Reading an antibody interface with a HicB family antitoxin

The starting design is an antibody Fv that sits across a helical region and the N-terminal strand of its target, a type II toxin-antitoxin system HicB family antitoxin from Bacteroidota, or possibly one domain of it. All structures and effects on binding described here come from computational prediction, and none from laboratory measurement.

Target sequence: MRKLRAIISKGPEDYGAWIEKFPGVYGAGETVAEAKKNLKEGLKLYVKHNEVPDWLKNKEYVVIYKYDSQSFLNYFKGIFTNAALERLSGINQRQINHYATGRKKPRPEQLKKLEIGIHKLAGELLAVEL

Starting design: VH: EVQLQESGAELMKPGASVKISCKATGYPFEYFELEWIKQRPGHSLEWIGEILPLNGIAYYNEKVKGKVTFTADASSNTAYMQLSSLTSEDSAVYYCARDVKFDGYWGQGTTLTVSS VL: DIELTQSPATLSVTPGDSVSLSCRASQSVELELHWYQQKSHESPRLLIKYALFRASGIPSRFSGSGSGTDFTLSINSVETEDFGVYFCQQTWDFPYTFGGGTKLDIK

The two are predicted to dock like this:
Amino acid sequence: MRKLRAIISKGPEDYGAWIEKFPGVYGAGETVAEAKKNLKEGLKLYVKHNEVPDWLKNKEYVVIYKYDSQSFLNYFKGIFTNAALERLSGINQRQINHYATGRKKPRPEQLKKLEIGIHKLAGELLAVEL
Amino acid sequence: EVQLQESGAELMKPGASVKISCKATGYPFEYFELEWIKQRPGHSLEWIGEILPLNGIAYYNEKVKGKVTFTADASSNTAYMQLSSLTSEDSAVYYCARDVKFDGYWGQGTTLTVSS
Amino acid sequence: DIELTQSPATLSVTPGDSVSLSCRASQSVELELHWYQQKSHESPRLLIKYALFRASGIPSRFSGSGSGTDFTLSINSVETEDFGVYFCQQTWDFPYTFGGGTKLDIK
Repeated sequence: MRKLRAIISKGPEDYGAWIEKFPGVYGAGETVAEAKKNLKEGLKLYVKHNEVPDWLKNKEYVVIYKYDSQSFLNYFKGIFTNAALERLSGINQRQINHYATGRKKPRPEQLKKLEIGIHKLAGELLAVEL
Repeated sequence: EVQLQESGAELMKPGASVKISCKATGYPFEYFELEWIKQRPGHSLEWIGEILPLNGIAYYNEKVKGKVTFTADASSNTAYMQLSSLTSEDSAVYYCARDVKFDGYWGQGTTLTVSS
Repeated sequence: DIELTQSPATLSVTPGDSVSLSCRASQSVELELHWYQQKSHESPRLLIKYALFRASGIPSRFSGSGSGTDFTLSINSVETEDFGVYFCQQTWDFPYTFGGGTKLDIK
């Protein structure tokens, strides 16, 4: 069983999805869901028309979706303030804003801080009852 | 407080099957991947696989294909690992653990001894 | 499978010494590398997650560094309670894998 990493990126007019190690496998759409659906169809066609390892042919994998930092931050801007993201990650609000505008690209450590903070919040939210 | 409590030690004969349990407390069990890890005496740790209790979807190490089955019972907050056709190679301590992205809490381990 | 090679296999130190333990991956795992401590007759304990970040409750004398293929666990001023075996684990790809371990012995 393998992880296939699919990159989700917001383009000027639509979303693109592609698999990091399979540069002929691409999906586009007006929504993330549509781009993912079209990526799955692209992968199906790739397997049909190419010689591939048995694990790929037998669907012995799970797809992991990665957003670029700018797309992630802008997508969640209506949910999280920069101050909230600072509390979750320890990354200064000004730096978060620079990442969201594309003025700076975060180093891998900074991306992991953000991911860890968001995952911690998700775990806490799942423990809530109202 | 998150806790994973595993079932007690097992002494089994070759060819038998055994079911090891892992009872979770202190968190919403269904939504967190649960890992199973094997450790033979004096050896390193070997990942057996994982299950998401919410939907019962499991991923297995190819090395244990056909040997191991994972299940989960959300009503009792308990995960299970069944090992079949036991051999001496299955003698080990078996751990359950929560996915490391959620701080990786570990059970105390279940010792399985398979002897003729 | 991604192989993790730990070195040295055994390290004997006096309390108060500072040490570094190595873990090398057969291919890049980016930051998906974790460090565990296992004392005799106990389950593993998570020390460092994602190569760099101490788990909750872990003393500051433990630190992690590295990315990609080369990783280091550092223990500043080893204490007698630190003896045991240290394992690295990658979670980049299935199957998840562990290193062979480094045994830390107190002289």

Numbering is sequential along each chain, and binder residues are marked heavy or light. Light L31, Y50, L52 and F53 lie against the target's helical stretch from P108 to I116, while light E30 and E32 form salt bridges with target K66 and K112. CDR-L3, including light T91 to F94 and Y96, meets target M1, K3, R5 and V62. Heavy P28, Y31, F32 and K101 cover the target from H119 to A127, and heavy Y59 touches target M1 and V62.

Each trial is compared with the parent sequence, meaning the best design up to that point.

Problem: What does heavy P53->L, in CDR-H2, do to the starting design?

Solution: The variant is predicted to bind more tightly and becomes the parent sequence. Neither proline nor leucine makes steady contact with the target. Elsewhere, light K49 gains contact with target I116 and light D93 with target R2, while light E30 loses its salt bridge to target K66 and light E32 is no longer close to the like-charged target E115. Removing proline's backbone constraint may let the Fv settle differently, but any such effect is indirect.

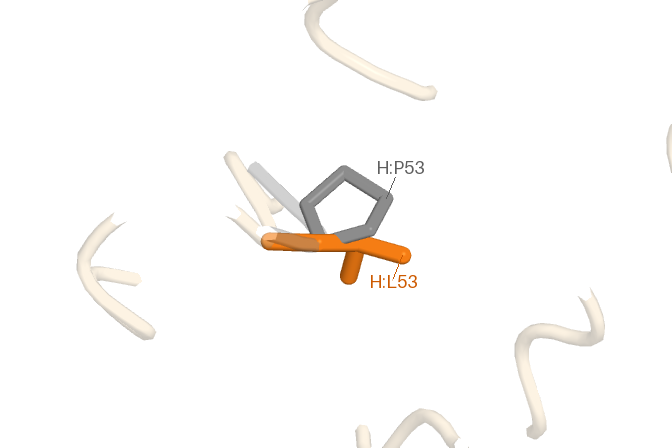
Heavy P53->L, with no target residue near enough to draw; close-ups show the old side chain in gray, the new one in orange and any target residues in blue. These views use one predicted model apiece and draw its polar contacts as dashes; the description keeps to bonds found in a majority of the models.

Problem: How do light Y50->H in CDR-L2 and light Y96->S in CDR-L3 fare together?

Solution: The pair is disfavored by the calculation and is dropped. Histidine still lies against target K112 and I116, though with a smaller, more polar ring. Serine loses the hydrogen bond and packing that tyrosine has with target K3. The contacts of heavy F102 with target H119, light K49 with target I116 and light D93 with target R2 also go. Light E30 regains its salt bridge, light E32 is again near target E115, and the light W92 backbone bonds to target K3. This trial alone cannot divide the loss between the mutations.

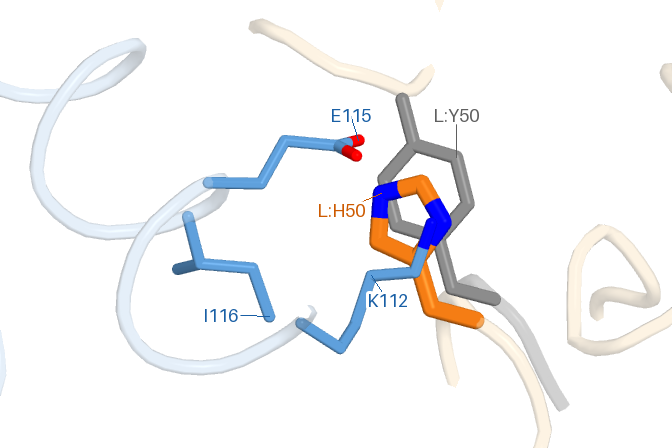
Light Y50->H beside target K112, E115 and I116.

Problem: What happens with light Y96->S alone?

Solution: The modelled interface improves, and the serine is carried forward. The hydrogen bond and packing with target K3 disappear, as does the contact of heavy Y59 with target M1, so the contacts do not explain the gain. A smaller residue may simply leave more room around the lysine. The result also points to histidine at light 50 as the likely liability in the previous pair.

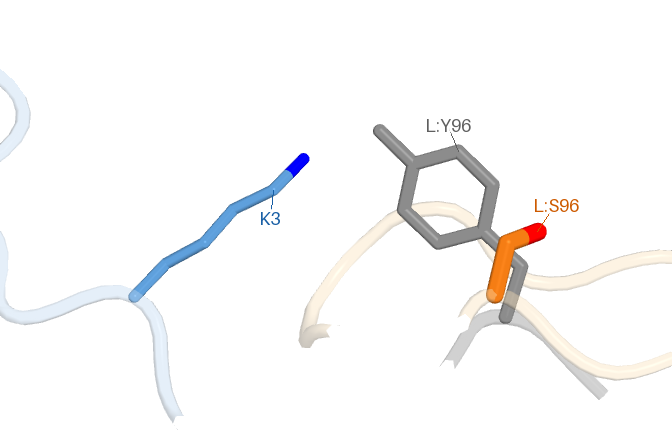
Light Y96->S beside target K3.

Problem: Does heavy V100->I, in CDR-H3, alter the prediction?

Solution: Predicted binding is about the same, and the parent sequence stays. Neither residue holds a contact with the target. Isoleucine adds one carbon to a similarly branched, nonpolar side chain, which this position appears to accept without benefit.

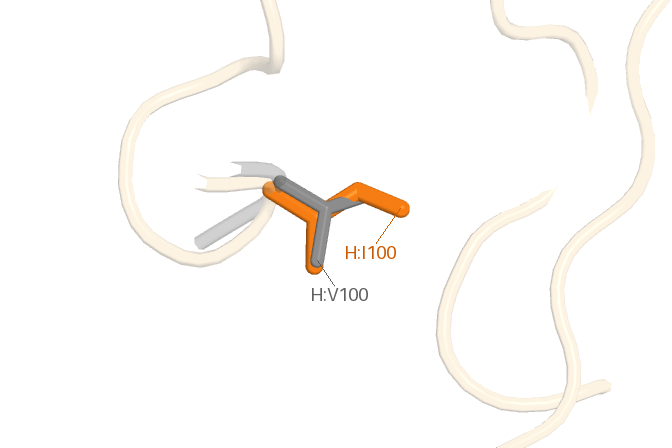
Heavy V100->I, with no target residue near enough to draw.

Problem: What is the effect of light T91->S in CDR-L3?

Solution: The variant is level with the parent sequence by the score and is not kept. Both residues hydrogen bond to target K3 through their backbone. That bond does not use the side chain, which probably explains why threonine's methyl group can go.

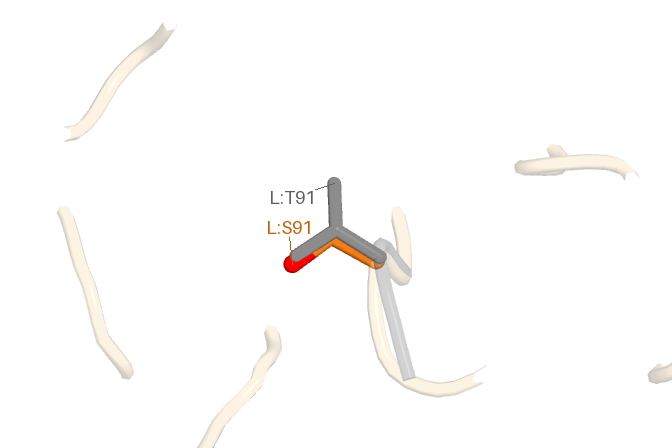
Light T91->S, with no target residue near enough to draw.

Problem: What follows from combining light F53->K in CDR-L2 with light F94->V in CDR-L3?

Solution: The variant is predicted to bind far more weakly and is set aside. In the parent sequence, light F53 rests on target K112, K113 and I116, and light F94 on target K3 and V62. The variant cannot be placed reliably on the target, so its contacts are unknown. Lysine would bring positive charge to two target lysines, and valine would fill less space than a phenyl ring. Either or both could be responsible.

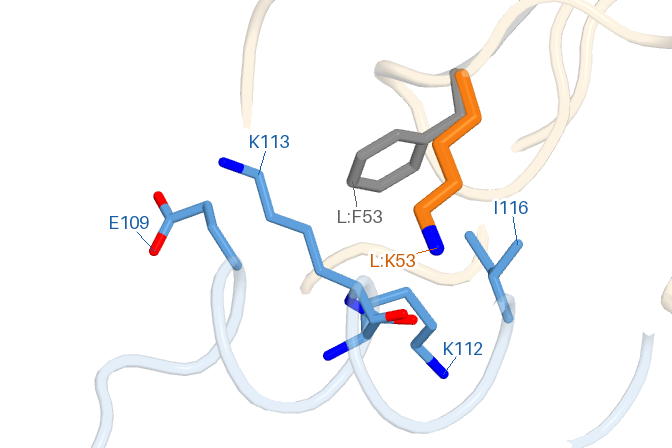
Light F53->K, with the variant laid onto the earlier design's pose, beside target E109, K112, K113 and I116.

Problem: How does the design respond to heavy I57->E in CDR-H2 together with light T91->D?

Solution: The pair is predicted to boost binding, and both mutations enter the parent sequence. Heavy 57 has no steady target contact before or after. Light D91 keeps the backbone hydrogen bond to target K3, and light L31 gains contact with target K112. Added negative charge may suit a target surface rich in lysine and arginine, but neither acid forms a salt bridge, and neither can be credited separately.

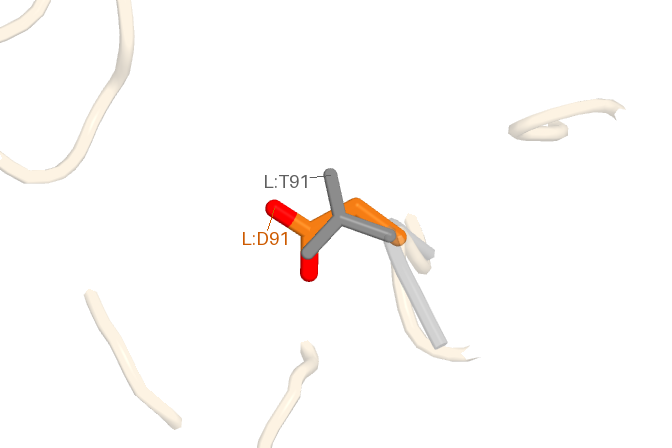
Light T91->D, with no target residue near enough to draw.

Problem: What does light L52->I, in CDR-L2, change?

Solution: The modelled interface is essentially unchanged, so leucine remains. Both isomers lie against target E109. They have the same size and similar nonpolar character, and this contact seems indifferent to where the side chain branches.

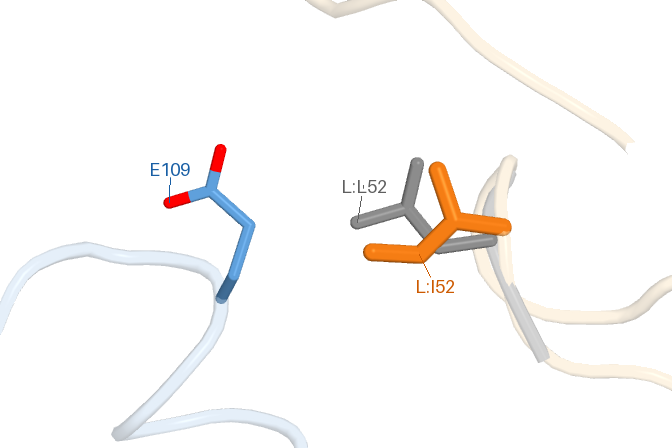
Light L52->I beside target E109.

Problem: How does light Y50->R fare?

Solution: It is strongly disfavored by the calculation and is discarded. Tyrosine covers target K112 and I116, whereas the arginine variant yields no dependable binding pose. Arginine would put a positive charge near K112 and remove a flat surface from I116. Taken with the histidine variant, this suggests that the site prefers a large, neutral aromatic ring.

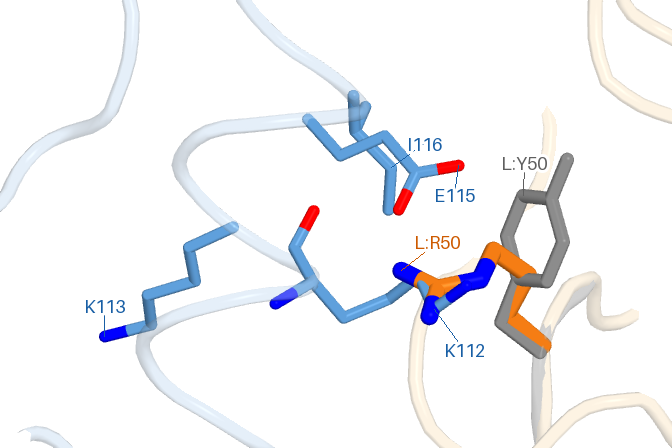
Light Y50->R, with the variant laid onto the earlier design's pose, beside target K112, K113, E115 and I116.

Problem: What comes of light E32->K, in CDR-L1?

Solution: The modelled interface deteriorates sharply, and glutamate is retained. The salt bridge with target K112 is lost, and the new lysine sits near the positively charged target R5. Light D93 also loses contact with target R2, and light F94 with target M1. Trading an attraction for a repulsion is the likely cause, and the disturbance seems to spread to CDR-L3.

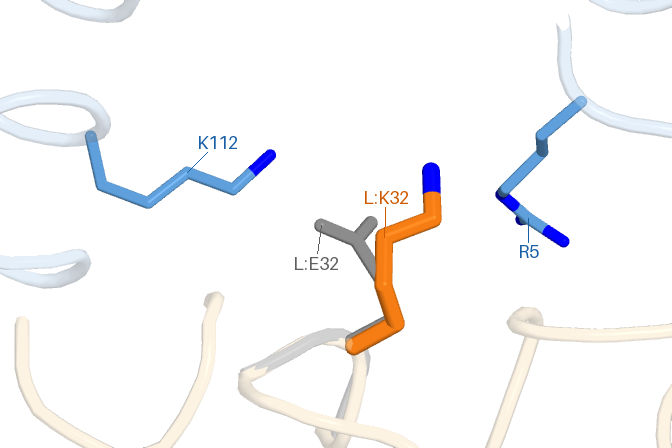
Light E32->K with target R5 and K112.

Problem: What does light F53->D do?

Solution: This mutation is predicted to diminish binding greatly, and it is not adopted. The phenyl ring lies across target K112, K113 and I116, but with aspartate the prediction settles on no clear complex. An acid might seem a natural partner for two lysines. However, lysine also has a long hydrocarbon stem, and the ring probably uses those stems and I116 as one nonpolar surface, which a short, charged side chain cannot cover.

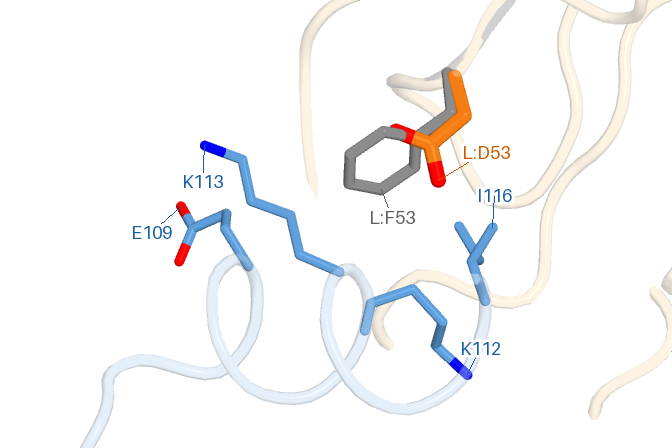
Light F53->D, with the variant laid onto the earlier design's pose, beside target E109, K112, K113 and I116.

Problem: How does light F94->M compare with the parent sequence?

Solution: It is far inferior by the score, so phenylalanine stays. Methionine touches the same target residues, M1, K3 and V62, and even adds a backbone-to-backbone hydrogen bond with M1. The contacts therefore do not account for the loss. A broad, rigid ring may fill this site better than a flexible chain, which would also fit the earlier variant containing valine.

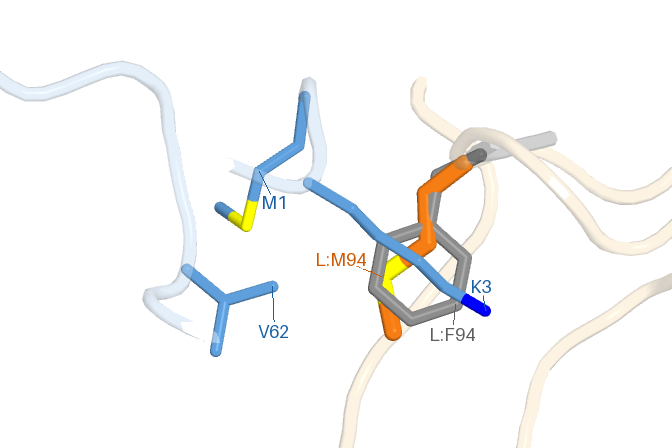
Light F94->M among target M1, K3 and V62.

Problem: What is the result of light L31->P, in CDR-L1?

Solution: The variant is predicted to bind much more weakly and is left behind. Leucine nestles against target P108 and K112, while the proline variant has no trustworthy placement. Proline has less reach and restricts the backbone, so it may both remove that packing and distort the loop that presents light E32.

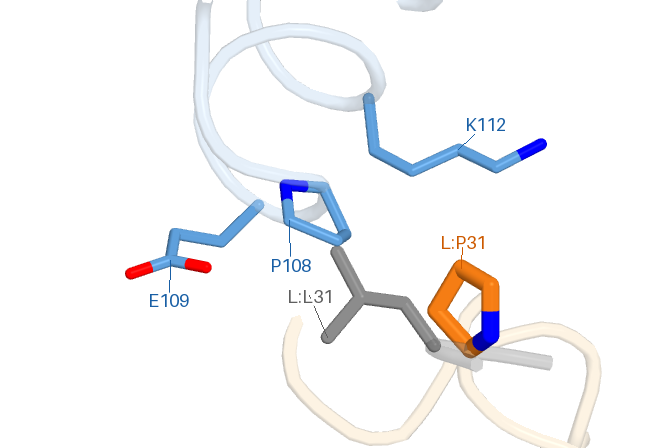
Light L31->P beside target P108, E109 and K112.

Problem: What happens when light E32->M is paired with light F53->L?

Solution: The calculation disfavors the pair heavily, and the parent sequence stands. Both original residues engage target K112, the glutamate by a salt bridge and the ring by packing that extends to target K113 and I116. No reliable pose emerges for the variant. Methionine cannot supply the charge, and leucine is nonpolar but lacks the flat face. Both losses are plausible causes, though their shares are unknown.

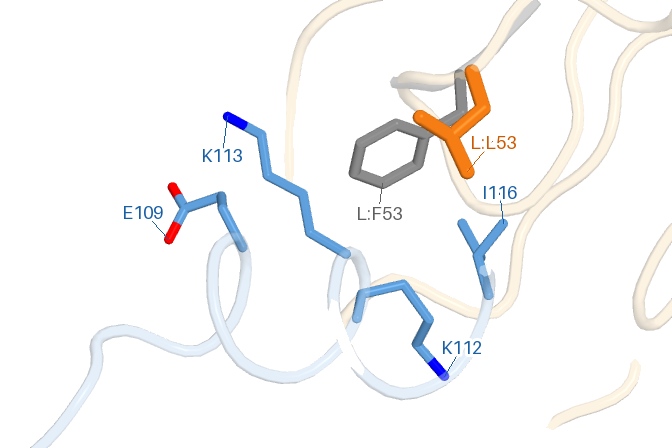
Light F53->L, with the variant laid onto the earlier design's pose, beside target E109, K112, K113 and I116.

Problem: What does heavy L53->P, a return to the starting residue, do in the present parent sequence?

Solution: Predicted binding hardly moves, and leucine is kept. Neither residue has a steady target contact, although with proline heavy F32 touches target G123 and light D93 forms a salt bridge with target R2. The advantage of leucine in the first trial is not evident here, so it may depend on the surrounding sequence.

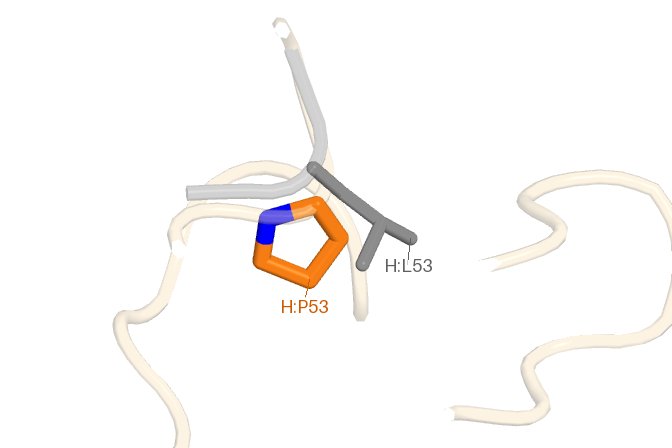
Heavy L53->P, with no target residue near enough to draw.

The best design overall comes from the seventh trial and carries heavy P53->L, heavy I57->E, light T91->D and light Y96->S. It is far superior to the starting design by the score, and its interface is predicted with confidence.

Final design: VH: EVQLQESGAELMKPGASVKISCKATGYPFEYFELEWIKQRPGHSLEWIGEILLLNGEAYYNEKVKGKVTFTADASSNTAYMQLSSLTSEDSAVYYCARDVKFDGYWGQGTTLTVSS VL: DIELTQSPATLSVTPGDSVSLSCRASQSVELELHWYQQKSHESPRLLIKYALFRASGIPSRFSGSGSGTDFTLSINSVETEDFGVYFCQQDWDFPSTFGGGTKLDIK

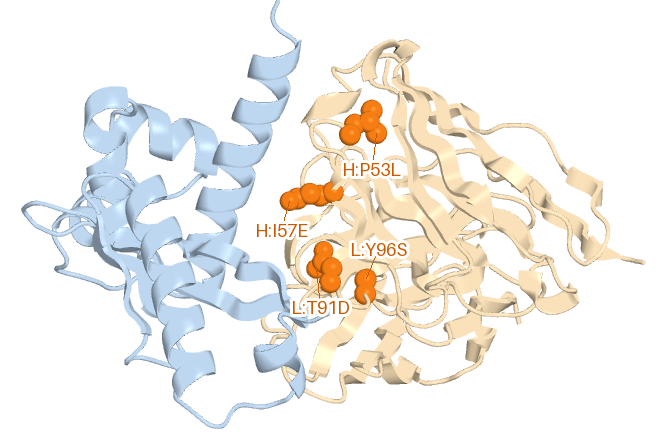
The whole final complex, with the target in pale blue, the binder in pale orange and the side chains that differ from the start as orange spheres.

The predictions favor a binder that surrounds target K112 with an acid at light 32, a leucine at light 31 that also reaches target P108, and aromatic rings at light 50 and 53 that also cover target I116. Against target E109, leucine and isoleucine serve equally at light 52. At the target's N-terminal strand, they favor phenylalanine at light 94 over target M1, K3 and V62, and a small serine over tyrosine at light 96. Acids at light 91 and heavy 57 are favored as a pair.

The final model also has light W92 and D93 against target R2, K3 and R5, heavy Y59 on target V62, heavy K101 and F102 on target H119, and heavy P28, Y31 and F32 on target L126, though no trial varies these positions. The calculations argue against positive charge near target K112, proline at light 31, and replacing the rings at light 50, 53 or 94, even with a residue that offers a complementary charge or keeps the same contacts.